Nanobody variants directed at a Chryseobacterium NinG protein

The target was the NinG protein of Chryseobacterium, or possibly one domain of it. The site comprised a stretch of strands and loops together with neighbouring helices, and presented both hydrophobic and charged side chains.

Target sequence: MITAELRSKYKGRSIESLIDTLQKLVNAKVRKRDSKDGYFICISCDEMKPVQQMNAGHYFAKEFYKSVRFDLDNMHGQCVRCNKYLSANLIPYRSNLLLKIGEHRLRQLEQKAALKNFKFSRDFLIEQIEKYKHEKY

Starting nanobody sequence: EVQLVESGGGLVKPGGSLRLSCAASGFPLEDGINFWFRQAPGKEREFVSAISRRGITRYADSVKGRFTISRDNAKNSLYLQMNSLRAEDTAVYYCVTMINTAERFDIYWGQGTLVTVSS

Backbone model:
Amino acid sequence: MITAELRSKYKGRSIESLIDTLQKLVNAKVRKRDSKDGYFICISCDEMKPVQQMNAGHYFAKEFYKSVRFDLDNMHGQCVRCNKYLSANLIPYRSNLLLKIGEHRLRQLEQKAALKNFKFSRDFLIEQIEKYKHEKY
Amino acid sequence: EVQLVESGGGLVKPGGSLRLSCAASGFPLEDGINFWFRQAPGKEREFVSAISRRGITRYADSVKGRFTISRDNAKNSLYLQMNSLRAEDTAVYYCVTMINTAERFDIYWGQGTLVTVSS
Repeated sequence: MITAELRSKYKGRSIESLIDTLQKLVNAKVRKRDSKDGYFICISCDEMKPVQQMNAGHYFAKEFYKSVRFDLDNMHGQCVRCNKYLSANLIPYRSNLLLKIGEHRLRQLEQKAALKNFKFSRDFLIEQIEKYKHEKY
Repeated sequence: EVQLVESGGGLVKPGGSLRLSCAASGFPLEDGINFWFRQAPGKEREFVSAISRRGITRYADSVKGRFTISRDNAKNSLYLQMNSLRAEDTAVYYCVTMINTAERFDIYWGQGTLVTVSS
């Protein structure tokens, strides 16, 4: 539950604008977590690539799985080829995701993704934006 | 602390063979993605081979069919068997491991071992 002051801070912002802001913050977190010295390893193909080829790729597609759209266990460094040209390349993504986060966290992510009729409230978005603005590395 | 120490480099005639070894400490190699890279004089470092956490191997086109990467998890060691060596394979060879877990992303490089292919 957020305060009235915090709601007022964002009162001129549309839902779409809040989603975009939150997505940019979460993407930046993923890019920082999953890279070092200008390189990352693609979650799907396991190739080492320069960060210029890096997307914050979703395992459960953001358009269909809103409950996990901003979940850091659902987003990992993924190269442009796998993300855009191989339709996210999900079979090896899952295999490597299991190795990266473990079976328990993957099962929890799958359960969360199965939630139906999830909708983004303004309060949820504002709370998440404030959370990621104040987190440090 | 993660340390990677390469060995097995040396001078070999064209067509010969060498086996490179990389002894790792401070981290189980099987929990990371392991690579061989090489750097010839005056050139940028280039990818040679990789082995994934599940044991899936990959090779640069220039070495396919001649080089074989392997990992011995019990000895925590990475190997590169190099056959049918050519002058173009002359380089310093680096053992590399990348750690990509839920809590950690790191890259470690060994010191390198020199391979010279010459008559």

All structures and binding effects described here were computed, and none was measured. Residues are numbered sequentially along each chain, not by an antibody scheme. Each step mutated the current lead, initially the starting nanobody.

The first step introduced F35M/S52Y/A102Y. Phe35 had rested on target Ile41 and Met48, Ser52 had grazed target Asp46, and Ala102 had touched target Ile101 while sharing a backbone hydrogen bond with target Lys100. Together, the mutations were predicted to preserve binding, and were not retained. Tyr52 hydrogen-bonded to the target Asp46 backbone and Tyr102 reached target Arg105, but Met35 made little contact and the salt bridge from binder Glu103 to target Arg105 disappeared. Gains and losses may have cancelled.

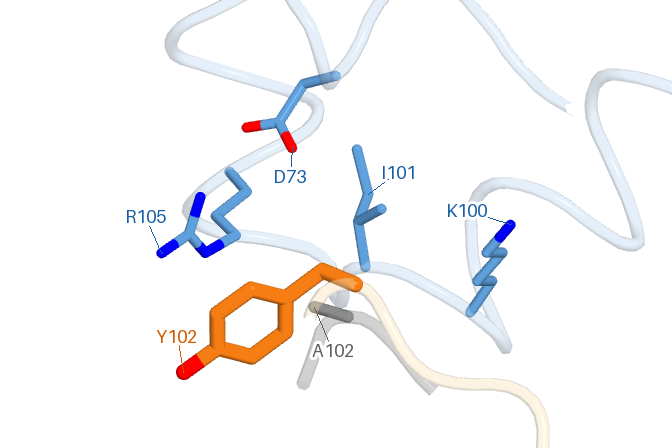
A102Y beside target Asp73, Lys100, Ile101 and Arg105, with the old side chain gray, the new one orange and target residues blue. Throughout, dashed lines are the polar contacts of just the one model drawn; the text counts only contacts that most of the models share.

T57I altered a CDR2 threonine with no persistent target contact. Per the model, it probably boosted affinity, and the variant became the current lead. Ile57 also stayed clear of the target, but binder Ser52 settled against target Asp46, suggesting an indirect effect on CDR2.

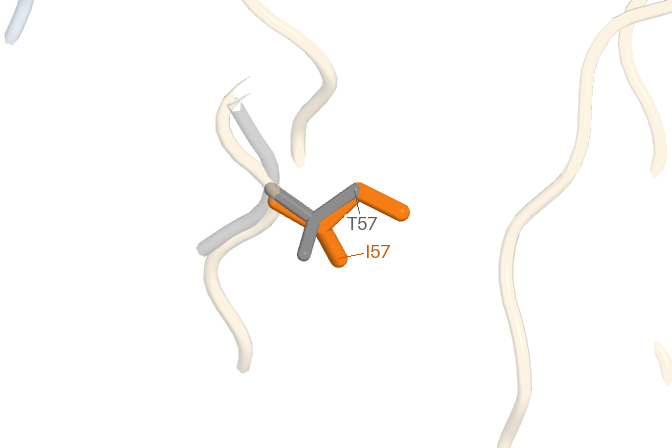
T57I, with no target residue near enough to draw.

In R53K/F105E/I107W, the original Arg53 had contacted target Leu99 and hydrogen-bonded to its backbone. In CDR3, Phe105 had covered target Asp34, Ser35, Lys36 and Phe40, and Ile107 had touched target Lys36. With these mutations, the modelled binder fell far short of the current lead, which was kept. No reliable pose emerged. A carboxylate near target Asp34 was plausibly costly, although no mutation was tested alone.

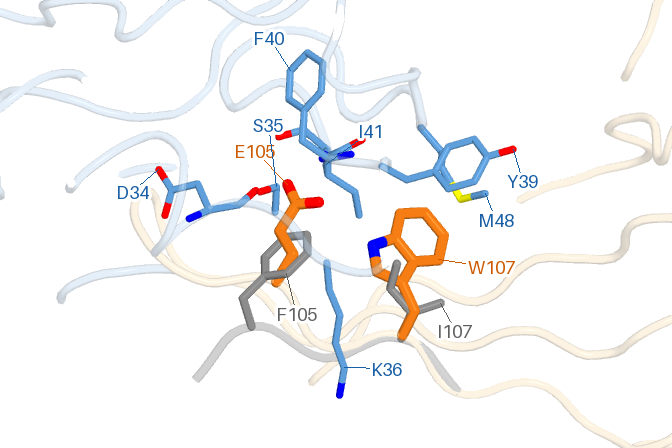
F105E and I107W laid onto the earlier design's pose, near target Asp34, Lys36, Phe40 and Ile41.

R53M/R54N/T101D again replaced Arg53, along with Arg54, which lay against target Ser95 and Leu99, and Thr101, which skimmed target Lys100. Next to the current lead, the variant was predicted to bind worse and was dropped. Met53 still touched target Leu99 but lacked the hydrogen bond, while Asn54 formed one with target Asn96. This helix may favor the long, hydrogen-donating arginines.

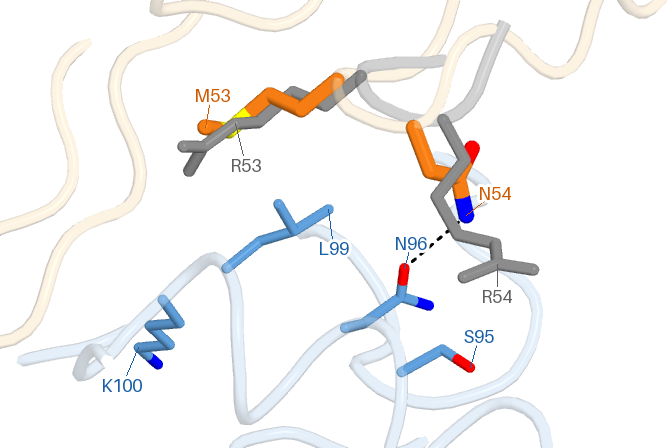
R54N and R53M beside target Ser95, Asn96, Leu99 and Lys100.

R58Y removed a CDR2 arginine that hydrogen-bonded to the target Asp46 backbone and leaned on target Glu47. The prediction classed it as strongly affinity-reducing, and it was discarded. The variant could not be placed with confidence, so contacts offered no explanation.

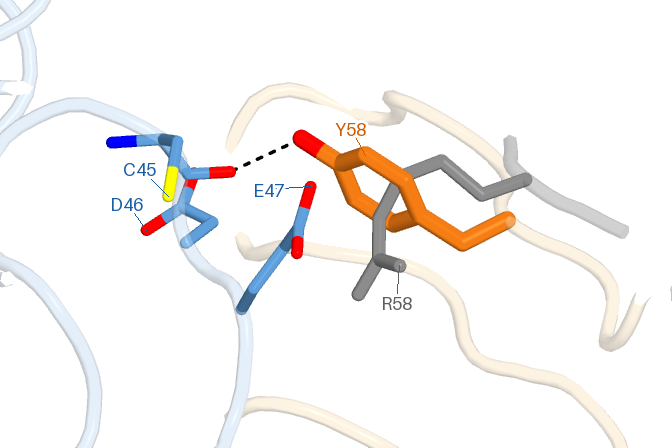
R58Y beside target Cys45, Asp46 and Glu47.

R58N exchanged the same arginine for a short amide. Computed affinity went down, and Arg58 stayed. Asn58 made no lasting contact. Both replacements suggested that this acidic strand suits arginine's reach and positive charge.

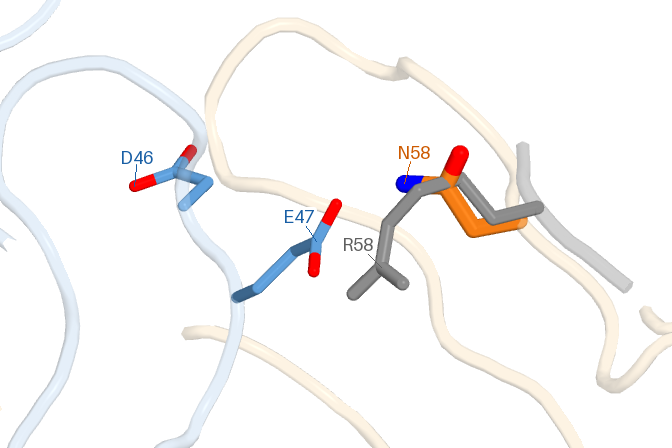
R58N beside target Asp46 and Glu47.

E103Q neutralized the CDR3 glutamate paired with target Arg105. Engineered into the current lead, it loosened predicted binding and was set aside. Gln103 no longer engaged the target. Because glutamine is similar in size, the missing charge was the likely cause.

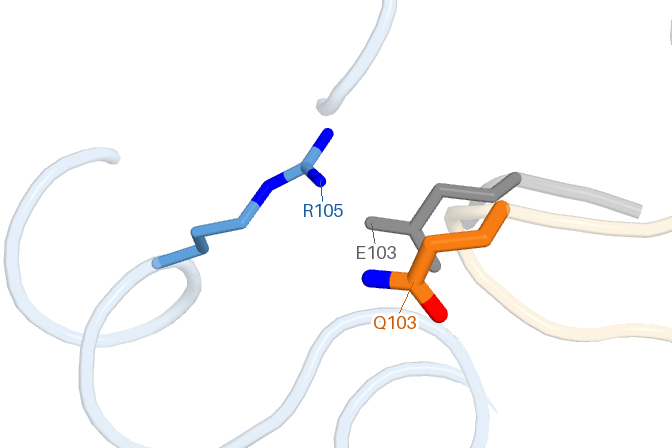
E103Q beside target Arg105.

N100E replaced a CDR3 asparagine that touched and hydrogen-bonded to target Lys100. Per the model, it probably lowered affinity, so Asn100 remained. Glu100 formed a salt bridge with that lysine but also approached target Asp34, where repulsion may have outweighed the gain.

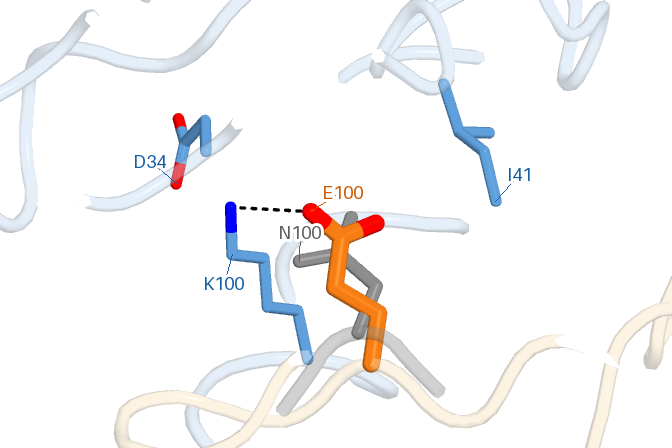
N100E beside target Asp34, Ile41 and Lys100.

R54S shortened the arginine lying along target Ser95 and Leu99. With it in place, the binder appeared in the model to underperform the current lead and was not kept. Ser54 only brushed target Leu99, and was presumably too short to cover the helix.

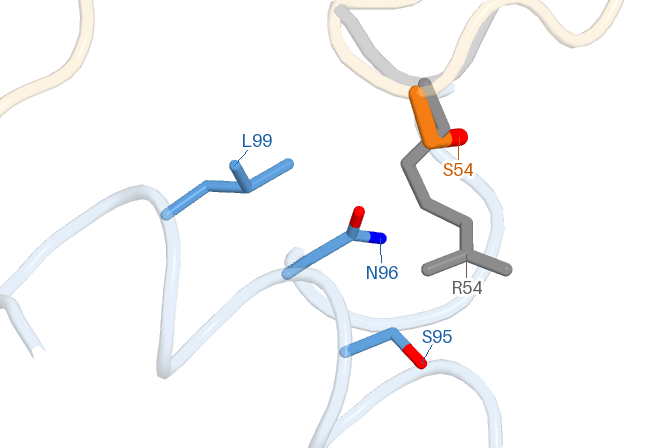
R54S beside target Ser95, Asn96 and Leu99.

S52T added a methyl group to the serine against target Asp46. The variant was expected to bind about as well as the current lead, which stood. Thr52 kept that contact, and the extra bulk seemed tolerated, although binder Arg58 lost its hydrogen bond.

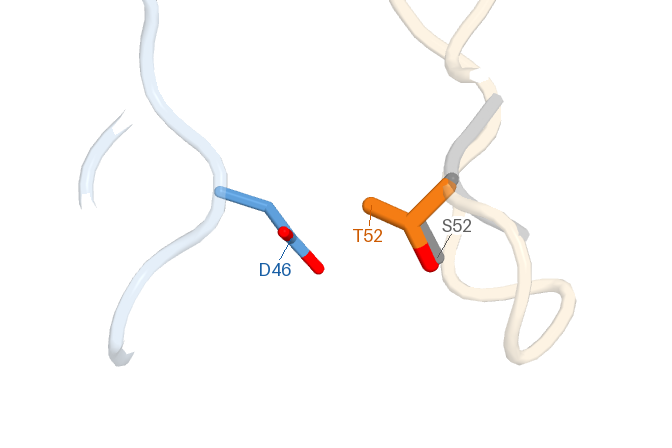
S52T beside target Asp46.

A102W enlarged the alanine next to target Lys100 and Ile101. It was computed to be affinity-reducing and was not adopted. Trp102 retained the backbone hydrogen bond and reached target Arg105, but binder Ile33 and Ser52 lost their packing against target Asp46, as did binder Phe35 against target Ile41. The large ring may have displaced the nanobody.

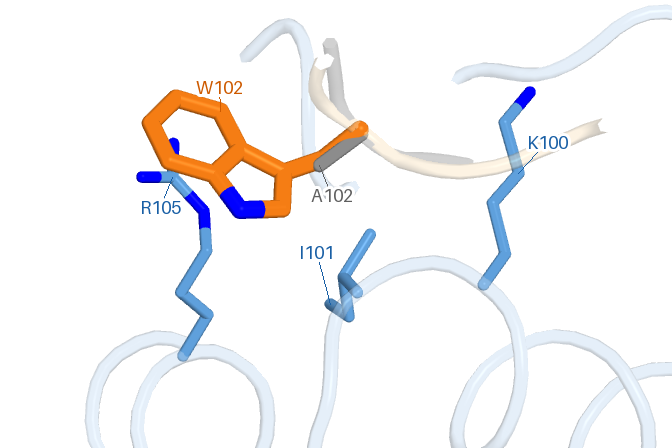
A102W beside target Lys100, Ile101 and Arg105.

M98A trimmed a CDR3 methionine that contacted target Ile41 and Met48. Predicted affinity rose sharply, and this variant, also carrying T57I, became the current lead. Ala98 still touched target Ile41, while binder Ile107 moved from target Lys36 to target Tyr39 and Met48. The methionine had perhaps crowded this hydrophobic patch.

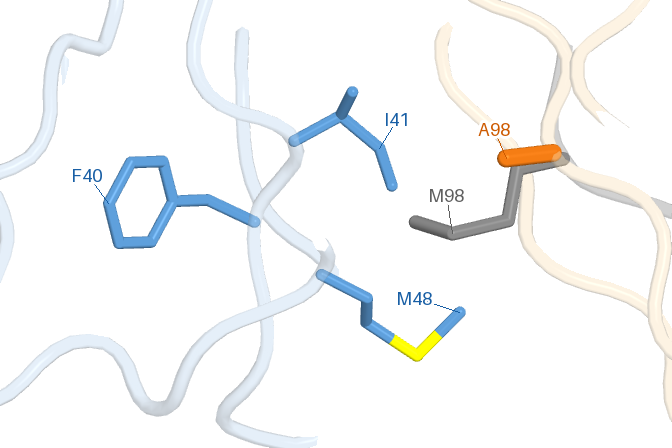
M98A beside target Phe40, Ile41 and Met48.

I33T/I57L/F105L changed Ile33 in CDR1, which touched target Asp46, the noncontacting Ile57, and Phe105, which spanned target Asp34 to Lys36, Phe40 and Ile41. The combination tightened predicted binding and became the current lead. Leu105 kept those neighbours and added a backbone hydrogen bond with target Arg33, while Thr33 made scant contact and Leu57 no steady contact. Binder Ile107 returned from target Tyr39 to Lys36, and binder Asn100 and Asp106 lost their hydrogen bond and salt bridge, respectively. Leucine may have let the backbones approach, but its contribution was not isolated.

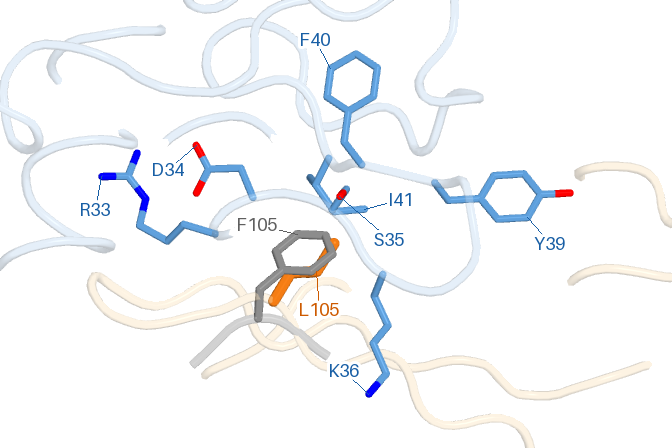
F105L beside target Arg33 to Lys36 and Tyr39 to Ile41.

T101D, now alone, replaced the threonine skimming target Lys100. Per the model, it probably did not alter affinity, and it was not retained. Asp101 remained peripheral, which may explain the tolerance, and binder Arg54 gained contacts without evident benefit. The earlier R53M/R54N/T101D loss therefore more likely arose from replacing the arginines.

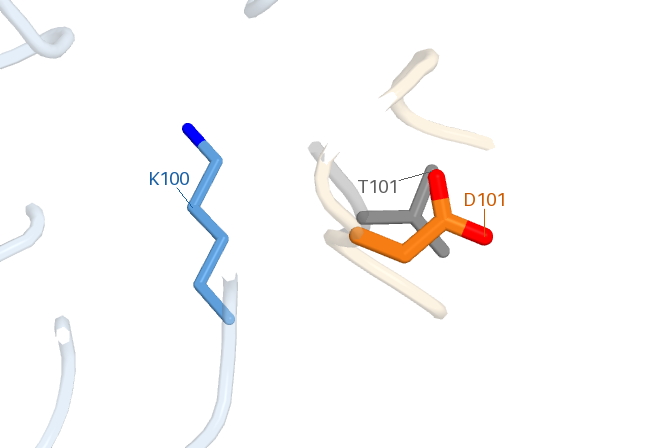
T101D beside target Lys100.

T33S shortened a threonine in marginal contact with target Asp46. In predicted binding, the variant appeared to match the current lead and did not replace it. Ser33 had no stable contact, suggesting that the threonine contributed little directly.

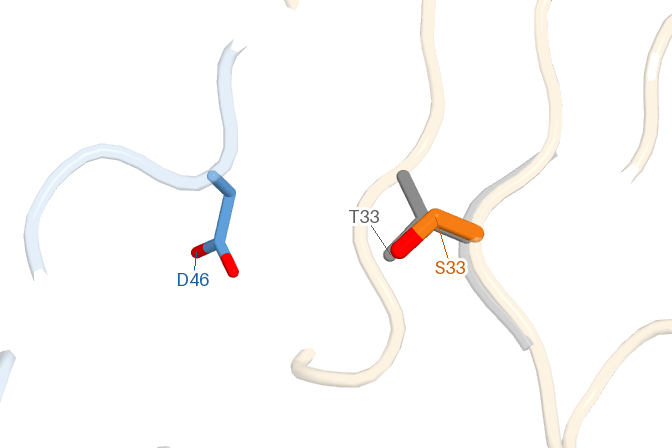
T33S beside target Asp46.

S52A removed the hydroxyl from the serine adjoining target Asp46. Next to the current lead, the variant was modelled to bind equally well, and Ser52 stayed. Ala52 maintained the contact, so the hydroxyl seemed dispensable.

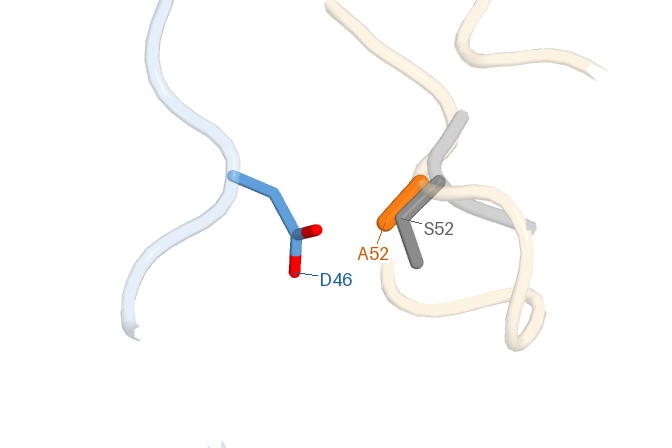
S52A beside target Asp46.

S52D/T101V/R104I changed that serine together with Thr101 and Arg104, which lightly touched target Lys100 and Arg33, respectively. The prediction classed the combination as strongly affinity-reducing, and it was rejected. Asp52 sat close to the like-charged target Asp46, neither Val101 nor Ile104 held a contact, and binder Asn100 and Ala102 lost their interactions with target Lys100. Repulsion was a plausible cause, since uncharged replacements at position 52 had been tolerated, but the CDR3 mutations could have contributed.

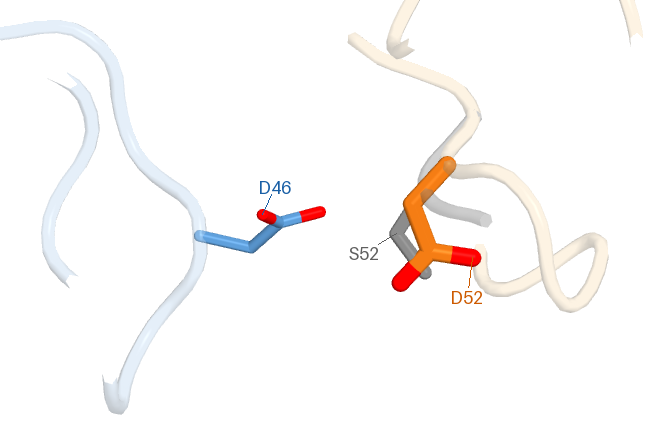
S52D beside target Asp46.

The best design overall carried I33T/T57L/M98A/F105L. It had a confidently modelled interface and was predicted to bind far better than the starting nanobody.

Final nanobody sequence: EVQLVESGGGLVKPGGSLRLSCAASGFPLEDGTNFWFRQAPGKEREFVSAISRRGILRYADSVKGRFTISRDNAKNSLYLQMNSLRAEDTAVYYCVTAINTAERLDIYWGQGTLVTVSS

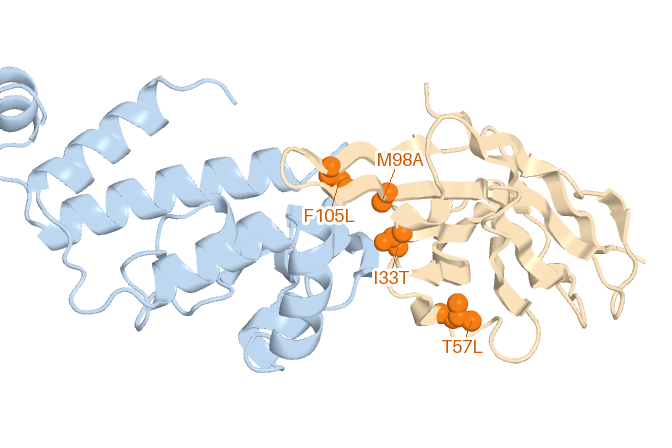
The final complex, with the target pale blue, the binder pale orange and side chains differing from the start as orange spheres.

For this target, the predictions favored compact hydrophobic packing flanked by polar contacts. Around target Ile41 and Met48, alanine was much preferred to methionine at binder position 98, alongside binder Phe35, Phe37 and Ile107. Position 105 suited a hydrophobic residue, leucine in the best design, against target Arg33 to Lys36 and Phe40. The favored polar residues were Arg58 at target Asp46 and Glu47, Arg54 and probably Arg53 at target Leu99, a neutral Asn100 at target Lys100, and Glu103 opposite target Arg105. An aliphatic residue at binder position 57 seemed to help indirectly, while positions 33, 52 and 101 allowed some variation. The predictions argued against replacing Arg54 or Arg58, neutralizing Glu103, placing tryptophan at position 102, and adding an acid near a target aspartate, most clearly at binder position 100 and probably also at 52 and 105.